Target, a DUF6916 domain-containing protein: MLNNMDSIQAEQNMHIFQLQAFSEHTDTGFDIFYGDQSVGALQLLSANPAPGSTDSRHFSLIFSGQPTPHLPQCTYHFVHAMLGRFDLFIVPIGPDRQTGQMLYEAIINQ

Starting minibinder: MKLYEFEGLPHEELEKEIKKDYDILKESGYEDDYQVLVKDKETGIYYIVYYRVDEDGNIVGIIVQPFIIQ

Predicted structure:
Amino acid sequence: MLNNMDSIQAEQNMHIFQLQAFSEHTDTGFDIFYGDQSVGALQLLSANPAPGSTDSRHFSLIFSGQPTPHLPQCTYHFVHAMLGRFDLFIVPIGPDRQTGQMLYEAIINQ
Amino acid sequence: MKLYEFEGLPHEELEKEIKKDYDILKESGYEDDYQVLVKDKETGIYYIVYYRVDEDGNIVGIIVQPFIIQ
Repeated sequence: MLNNMDSIQAEQNMHIFQLQAFSEHTDTGFDIFYGDQSVGALQLLSANPAPGSTDSRHFSLIFSGQPTPHLPQCTYHFVHAMLGRFDLFIVPIGPDRQTGQMLYEAIINQ
Repeated sequence: MKLYEFEGLPHEELEKEIKKDYDILKESGYEDDYQVLVKDKETGIYYIVYYRVDEDGNIVGIIVQPFIIQ
């Protein structure tokens, strides 16, 4: 229990440039790794404040990826040309009705 | 009963407890993986709850994280 909480906490410590930085990079791709193994790429679709928040420290990121197989919820290593390297916990939230791509959400909580 | 104590129980029991003591602001998930943003009705503290459900409907993993909103 405590180890999972600590892992999620560490992932969210990257918040200082997060909402605005991510929203400047919508429609760009991220290379995704589990450990050292590439598990494909995700595209950032949106970055928005969390429900009820006007604070840029609490926001939601939506990513899209291949329709199948989908990535189970887990912490993955993300690599982006401009944003660098970081870990994010993401949750699959189902296929996009318009594109069929699998959608994922990361909720940033600092 | 604290939310993280629901591991091993049917997901319906967790969801019943959440509806009893919390307001649900957002929920999503796919297949086995779920997340719910809730507000404690009594304290007003927000939490994000991540949980995974096995094919029998039982919770096999749960993470409860405070979610501070200013």

All structures and outcomes here were computed, with predictions rather than assays deciding each comparison.

The first step was K26Y+S28A+P66I. Binder K26 had rested against target P51 and formed a salt bridge with target E105, S28 had touched target I93, and the P66 backbone had hydrogen-bonded to target N109. Predicted binding improved over the starting design, and this variant became the incumbent. Y26 kept P51, hydrogen-bonded to E105 and reached target I107, which binder I48 released; A28 and I66 preserved the earlier contacts. More nonpolar surface may have helped, but no replacement was isolated.

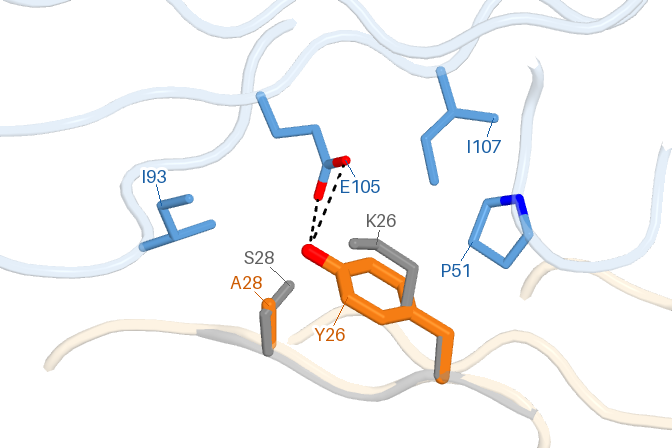
K26Y+S28A, with old side chains gray, new ones orange and target P51, I93, E105 and I107 blue. Throughout, dashed lines are the polar contacts of just the one model drawn; the text goes by what most predictions agree on, which may be fewer bonds.

Y50M replaced a third-strand tyrosine lying against target F89 and V91. The result was a much worse predicted binder, which could not be placed reliably on the target. Flexible methionine probably substituted poorly for a broad ring on this hydrophobic patch.

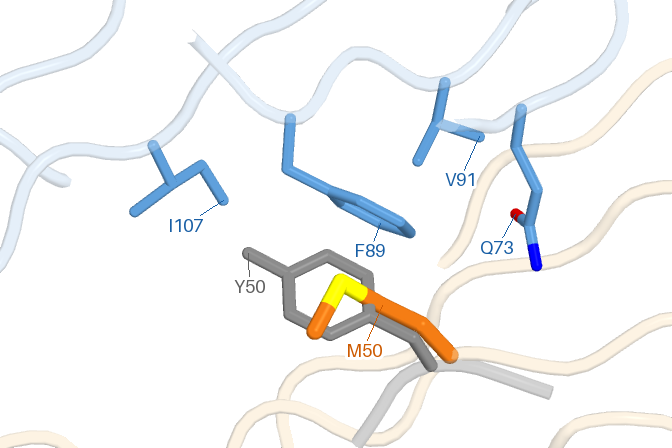
Y50M beside target F89 and V91.

In Y26N+E31R+F67Y, binder Y26 had contacted target P51, E105 and I107, loop residue E31 had grazed target H70, and loop residue F67 had met target A50, H58, I107 and N109. Modelled binding afterwards was greatly reduced. No dependable complex emerged; asparagine may have been too short at position 26, though the effects could not be separated.

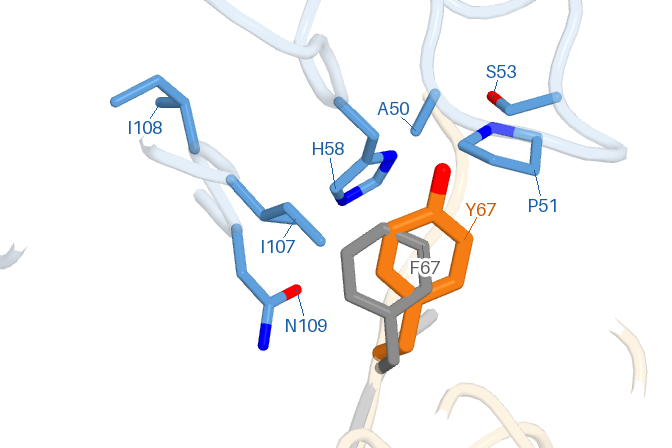
F67Y, overlaid on the earlier pose, near target A50, H58, I107 and N109.

Y34H altered a second-strand residue that only brushed target Q73. Predicted affinity stood above that of the incumbent, and the replacement was kept. Histidine made equally marginal contact with Q73, so the contacts did not explain the gain.

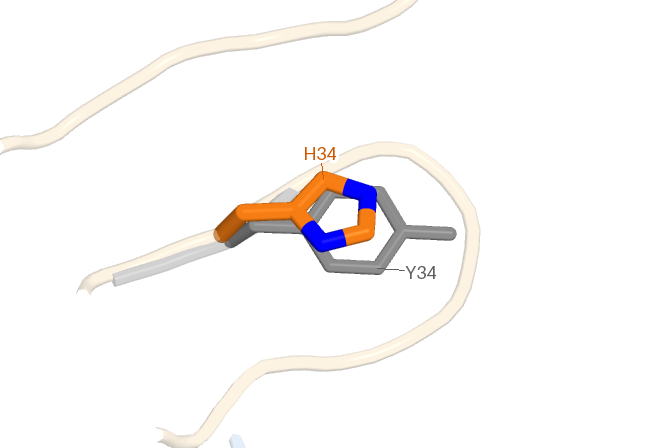
Y34H, with no target residue close enough to draw.

D33Y changed a second-strand aspartate that sat against target Q73 and P92 and hydrogen-bonded to the Q73 backbone. Per the model, it sharply lowered affinity. The binder's placement became uncertain, plausibly because a bulky ring could not reproduce that short polar contact.

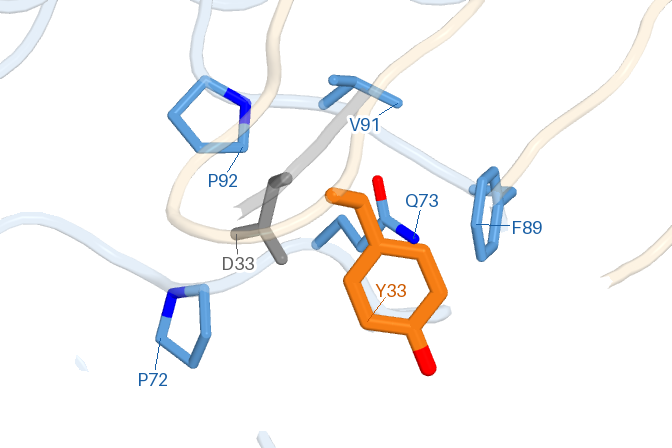
D33Y, overlaid on the earlier pose, near target Q73 and P92.

D33E+Q65K changed the same aspartate along with a fourth-strand glutamine at the fringe of target N109. The pair left expected affinity far lower. There was no trustworthy complex to inspect. Glutamate preserves the charge, so length may matter at position 33, although Q65K could also have been responsible.

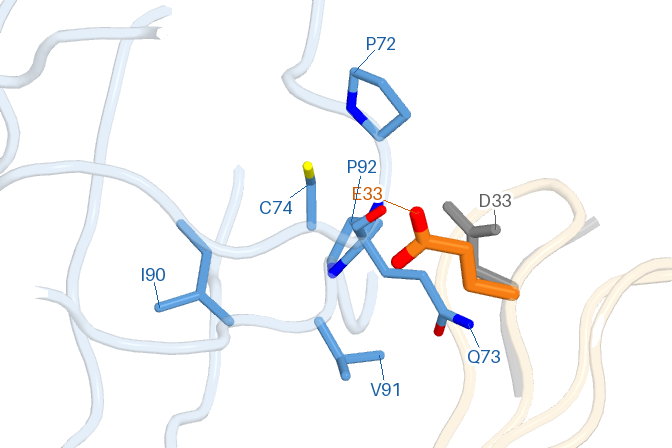
D33E, overlaid on the earlier pose, near target Q73 and P92.

Next came E31D+Y50D, at binder positions that had skimmed target H70 and covered target F89 and V91, respectively. Predicted binding deteriorated severely versus the incumbent. The arrangement was unresolved; a likely cause was the carboxylate at position 50, since burying charge against nonpolar residues is costly.

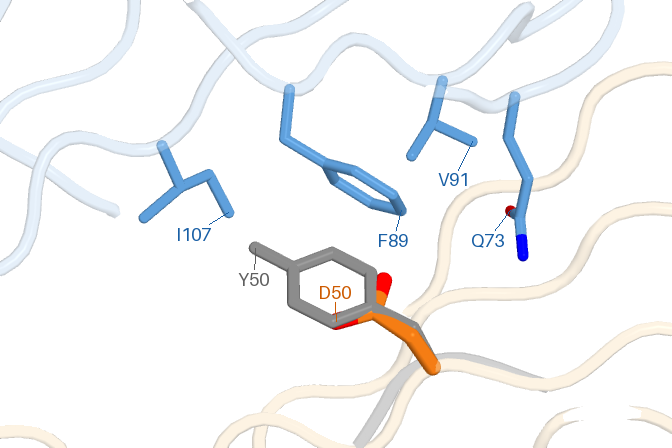
Y50D, overlaid on the earlier pose, near target F89 and V91.

In Q35L+F67Y, the binder's second-strand Q35 had touched target V91 and hydrogen-bonded to target E105, while F67 had lain against target A50, H58, I107 and N109. This gave a better predicted binder and a new incumbent. L35 gave up the hydrogen bond but spanned V91 and I107. Y67 touched A50 and N109 and hydrogen-bonded to the target P51 backbone, and binder I48 gained contact with N109. Either leucine's hydrophobic fit or tyrosine's hydroxyl could have supplied the benefit. F67Y, earlier part of a failed combination, was evidently tolerated here.

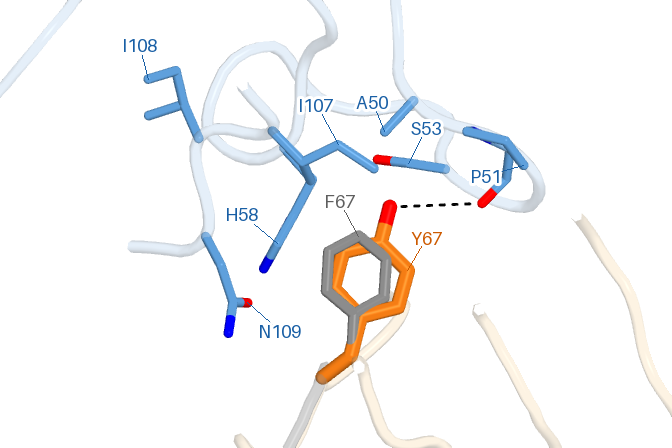
F67Y beside target A50, P51 and N109.

E31K+Y50F+Y67K altered the binder residues beside target H70, over target F89 and V91, and against target A50, P51 and N109, respectively. Computed binding after this step was much reduced. The model did not settle on a complex. Losing the ring at 67 or either tyrosine hydroxyl might have been responsible, so phenylalanine at 50 could not be judged alone.

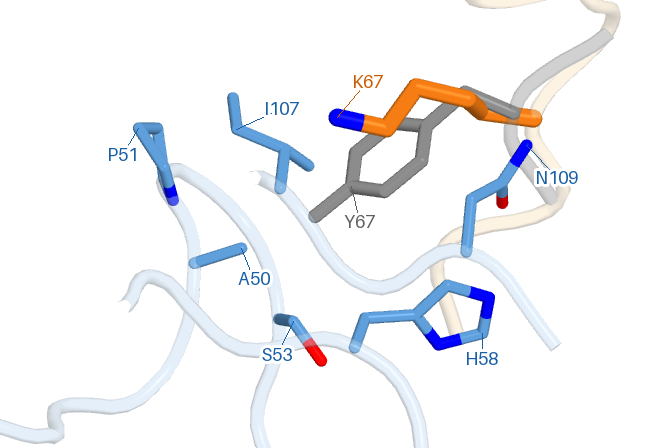
Y67K, overlaid on the earlier pose, near target A50, P51 and N109.

In E7K+L25I+I68N, binder E7 in a loop and L25 in the first strand had no persistent target contact, while loop residue I68 had hydrogen-bonded through its backbone to target H58. Predicted affinity stood above the incumbent's, and all three were carried forward. The N68 backbone bonded to both H58 and target N109. Binder Y51 gained a backbone hydrogen bond to target Q73, and binder I69 settled against target S53 and H58. This suggested a better-seated main chain, without showing which replacement produced it.

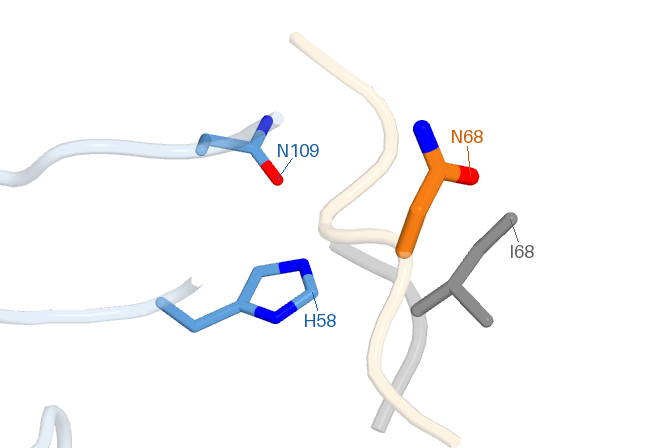
I68N beside target H58 and N109.

G29F+N68T+Q70N changed a first-strand glycine that skimmed target V91 through G94, and tail residues whose backbones bonded to target H58 and N109 (N68) and target T54 (Q70). According to the model, it lowered affinity drastically. No reliable placement remained. Phenylalanine may have crowded the target strand, though a disturbed tail was also possible.

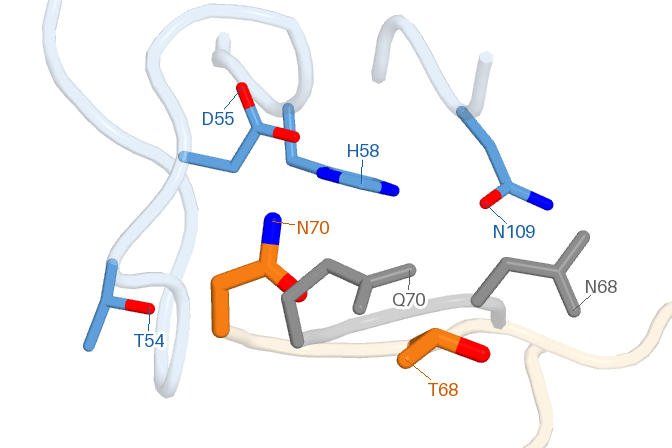
N68T+Q70N, overlaid on the earlier pose, near target T54, H58 and N109.

I69L exchanged a tail residue touching target S53 and H58. It appeared to leave predicted affinity about where it was, and was not kept. Leucine met target G52 and S53, while binder Y67 gained target I107, suggesting an even trade of contacts.

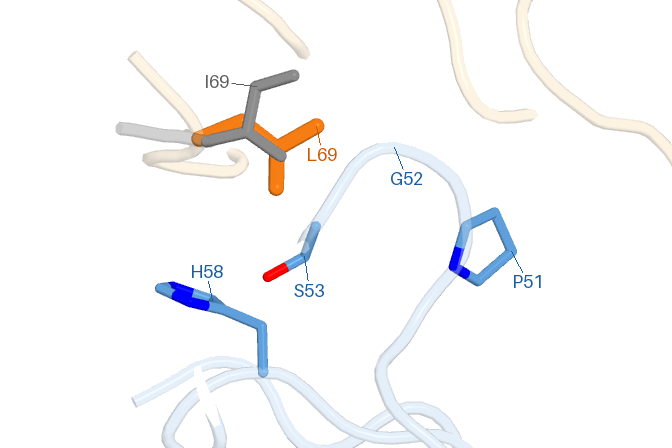
I69L beside target G52, S53 and H58.

Y26R replaced the first-strand tyrosine that leaned on target P51 and hydrogen-bonded to target E105. Predicted binding held roughly steady versus the incumbent, which was retained. Arginine formed a salt bridge with E105 and binder Y67 gained target I107, but P51 lost its contact with binder L37 and its hydrogen bond to Y67. The charge pairing may have offset those losses.

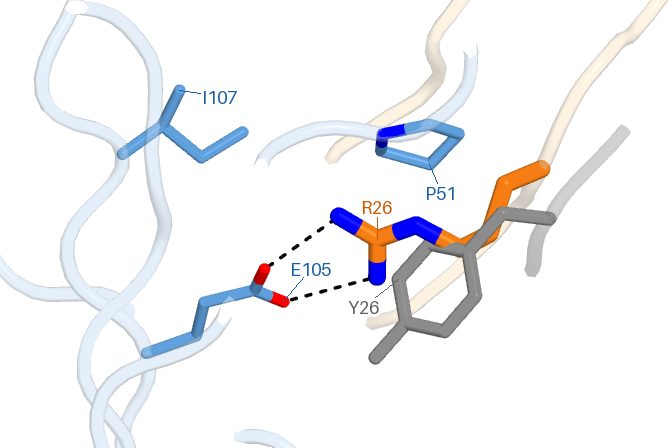
Y26R beside target P51, E105 and I107.

I48L+Y50H+Y51W reworked the binder's third strand, where I48 had touched target N109, Y50 had covered target F89 and V91, and the Y51 backbone had bonded to target Q73. The prediction was a far worse binder. Its position was indeterminate. A smaller, more polar ring at 50 plausibly suited the patch poorly, though the other replacements may have contributed.

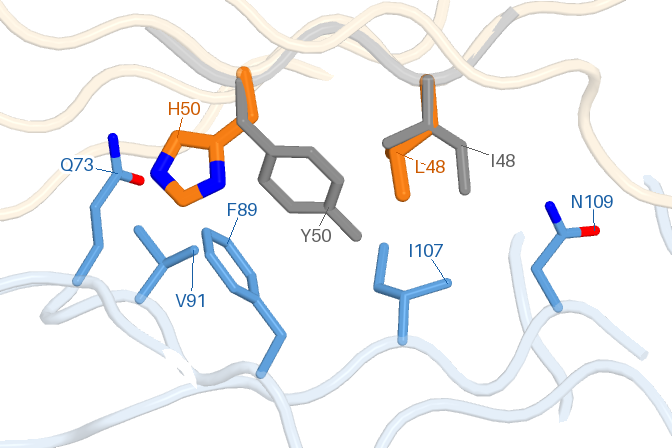
I48L+Y50H, overlaid on the earlier pose, near target F89, V91 and N109.

D33Y was then applied to the current incumbent, again removing the aspartate beside target Q73 and P92. Modelled binding afterwards was greatly reduced. No credible complex formed, suggesting that the intervening gains had not made the hydrogen bond to Q73, or the snug fit there, dispensable.

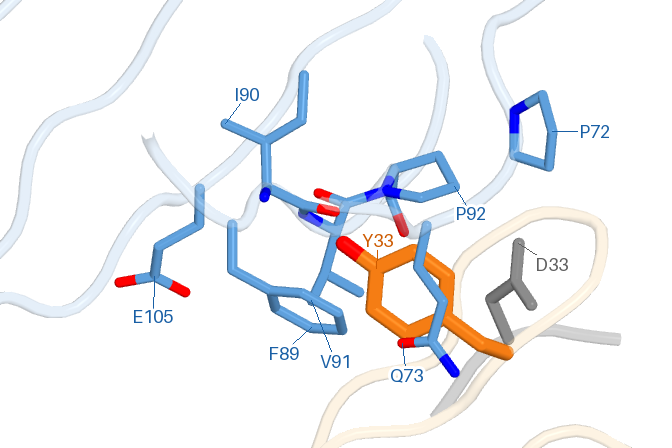
D33Y, overlaid on the earlier pose, near target Q73, V91 and P92.

R52N changed a third-strand arginine in glancing contact with target P72 and Q73. Predicted affinity stood about level with that of the incumbent, which stayed. Asparagine touched target M5, a peripheral contact that apparently added little.

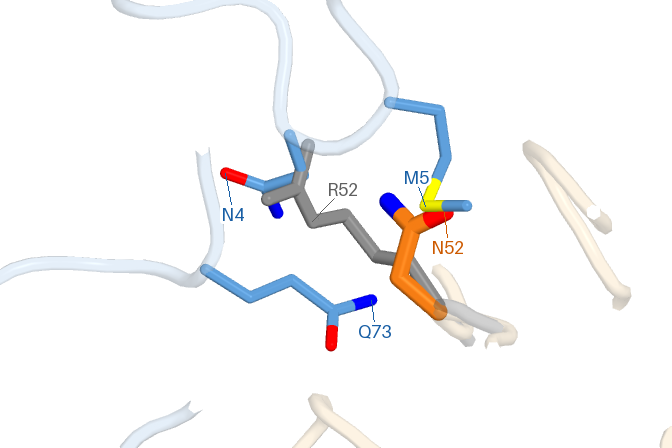
R52N, with the old binder overlaid on the new pose, near target N4, M5 and Q73.

A28I+Y50M changed the binder alanine against target I93 and the tyrosine over target F89 and V91. Per the model, it lowered affinity steeply. The complex was again poorly defined. Y50M alone had earlier sufficed for such a loss, so little could be inferred about A28I.

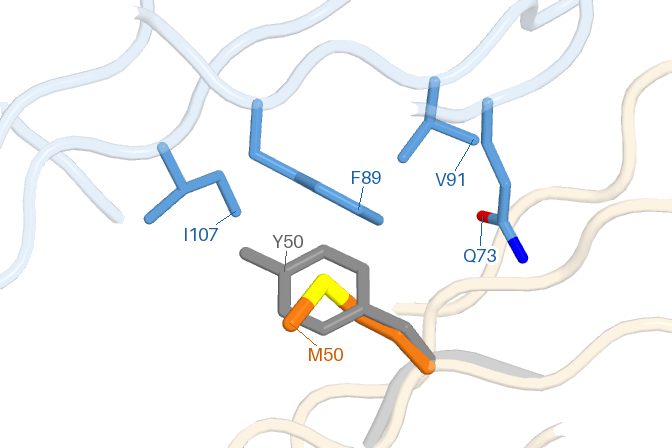
Y50M, overlaid on the earlier pose, near target F89 and V91.

The best design carried E7K+L25I+K26Y+S28A+Y34H+Q35L+P66I+F67Y+I68N and was predicted to bind far better than the start, with a confidently modelled interface.

Final sequence: MKLYEFKGLPHEELEKEIKKDYDIIYEAGYEDDHLVLVKDKETGIYYIVYYRVDEDGNIVGIIVQIYNIQ

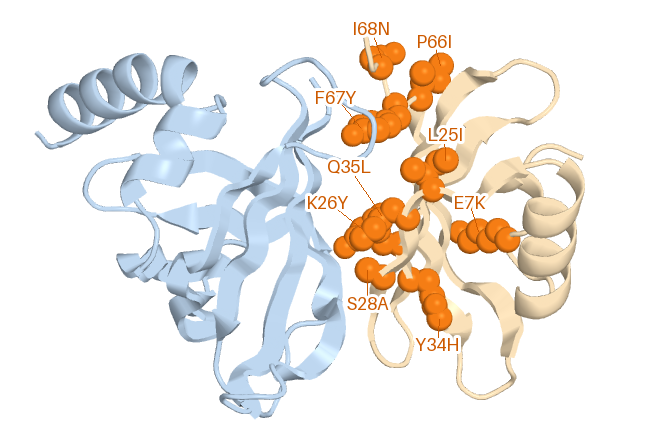
The final complex, with the target pale blue, the binder pale orange and side chains that differ from the start as orange spheres.

Overall, the predictions favored hydrophobic cover for the target's strands: binder Y50 over F89 and V91, L35 over V91 and I107, and A28 against I93. Binder Y30 lay along target P92 through P95, with a backbone hydrogen bond to P92, and binder I63 touched target F89, but neither was varied. Around these, the favored design had a short aspartate at 33 for the target Q73 backbone, tyrosine at 26 for target E105 (arginine served about equally), and tyrosine at 67 for the target P51 backbone. The binder's main chain at 66, 68 and 70 hydrogen-bonded to target N109, H58 and T54. Histidine was preferred to tyrosine at 34 for no evident reason, while positions 52 and 69 tolerated the replacements tried.

The predictions argued most clearly against replacing binder Y50 or D33. Every variant that did so fared far worse, although only Y50M and D33Y were tested alone. Asparagine at 26, bulk at 29 and lysine at 67 were also suspect, on the weaker evidence of combined replacements.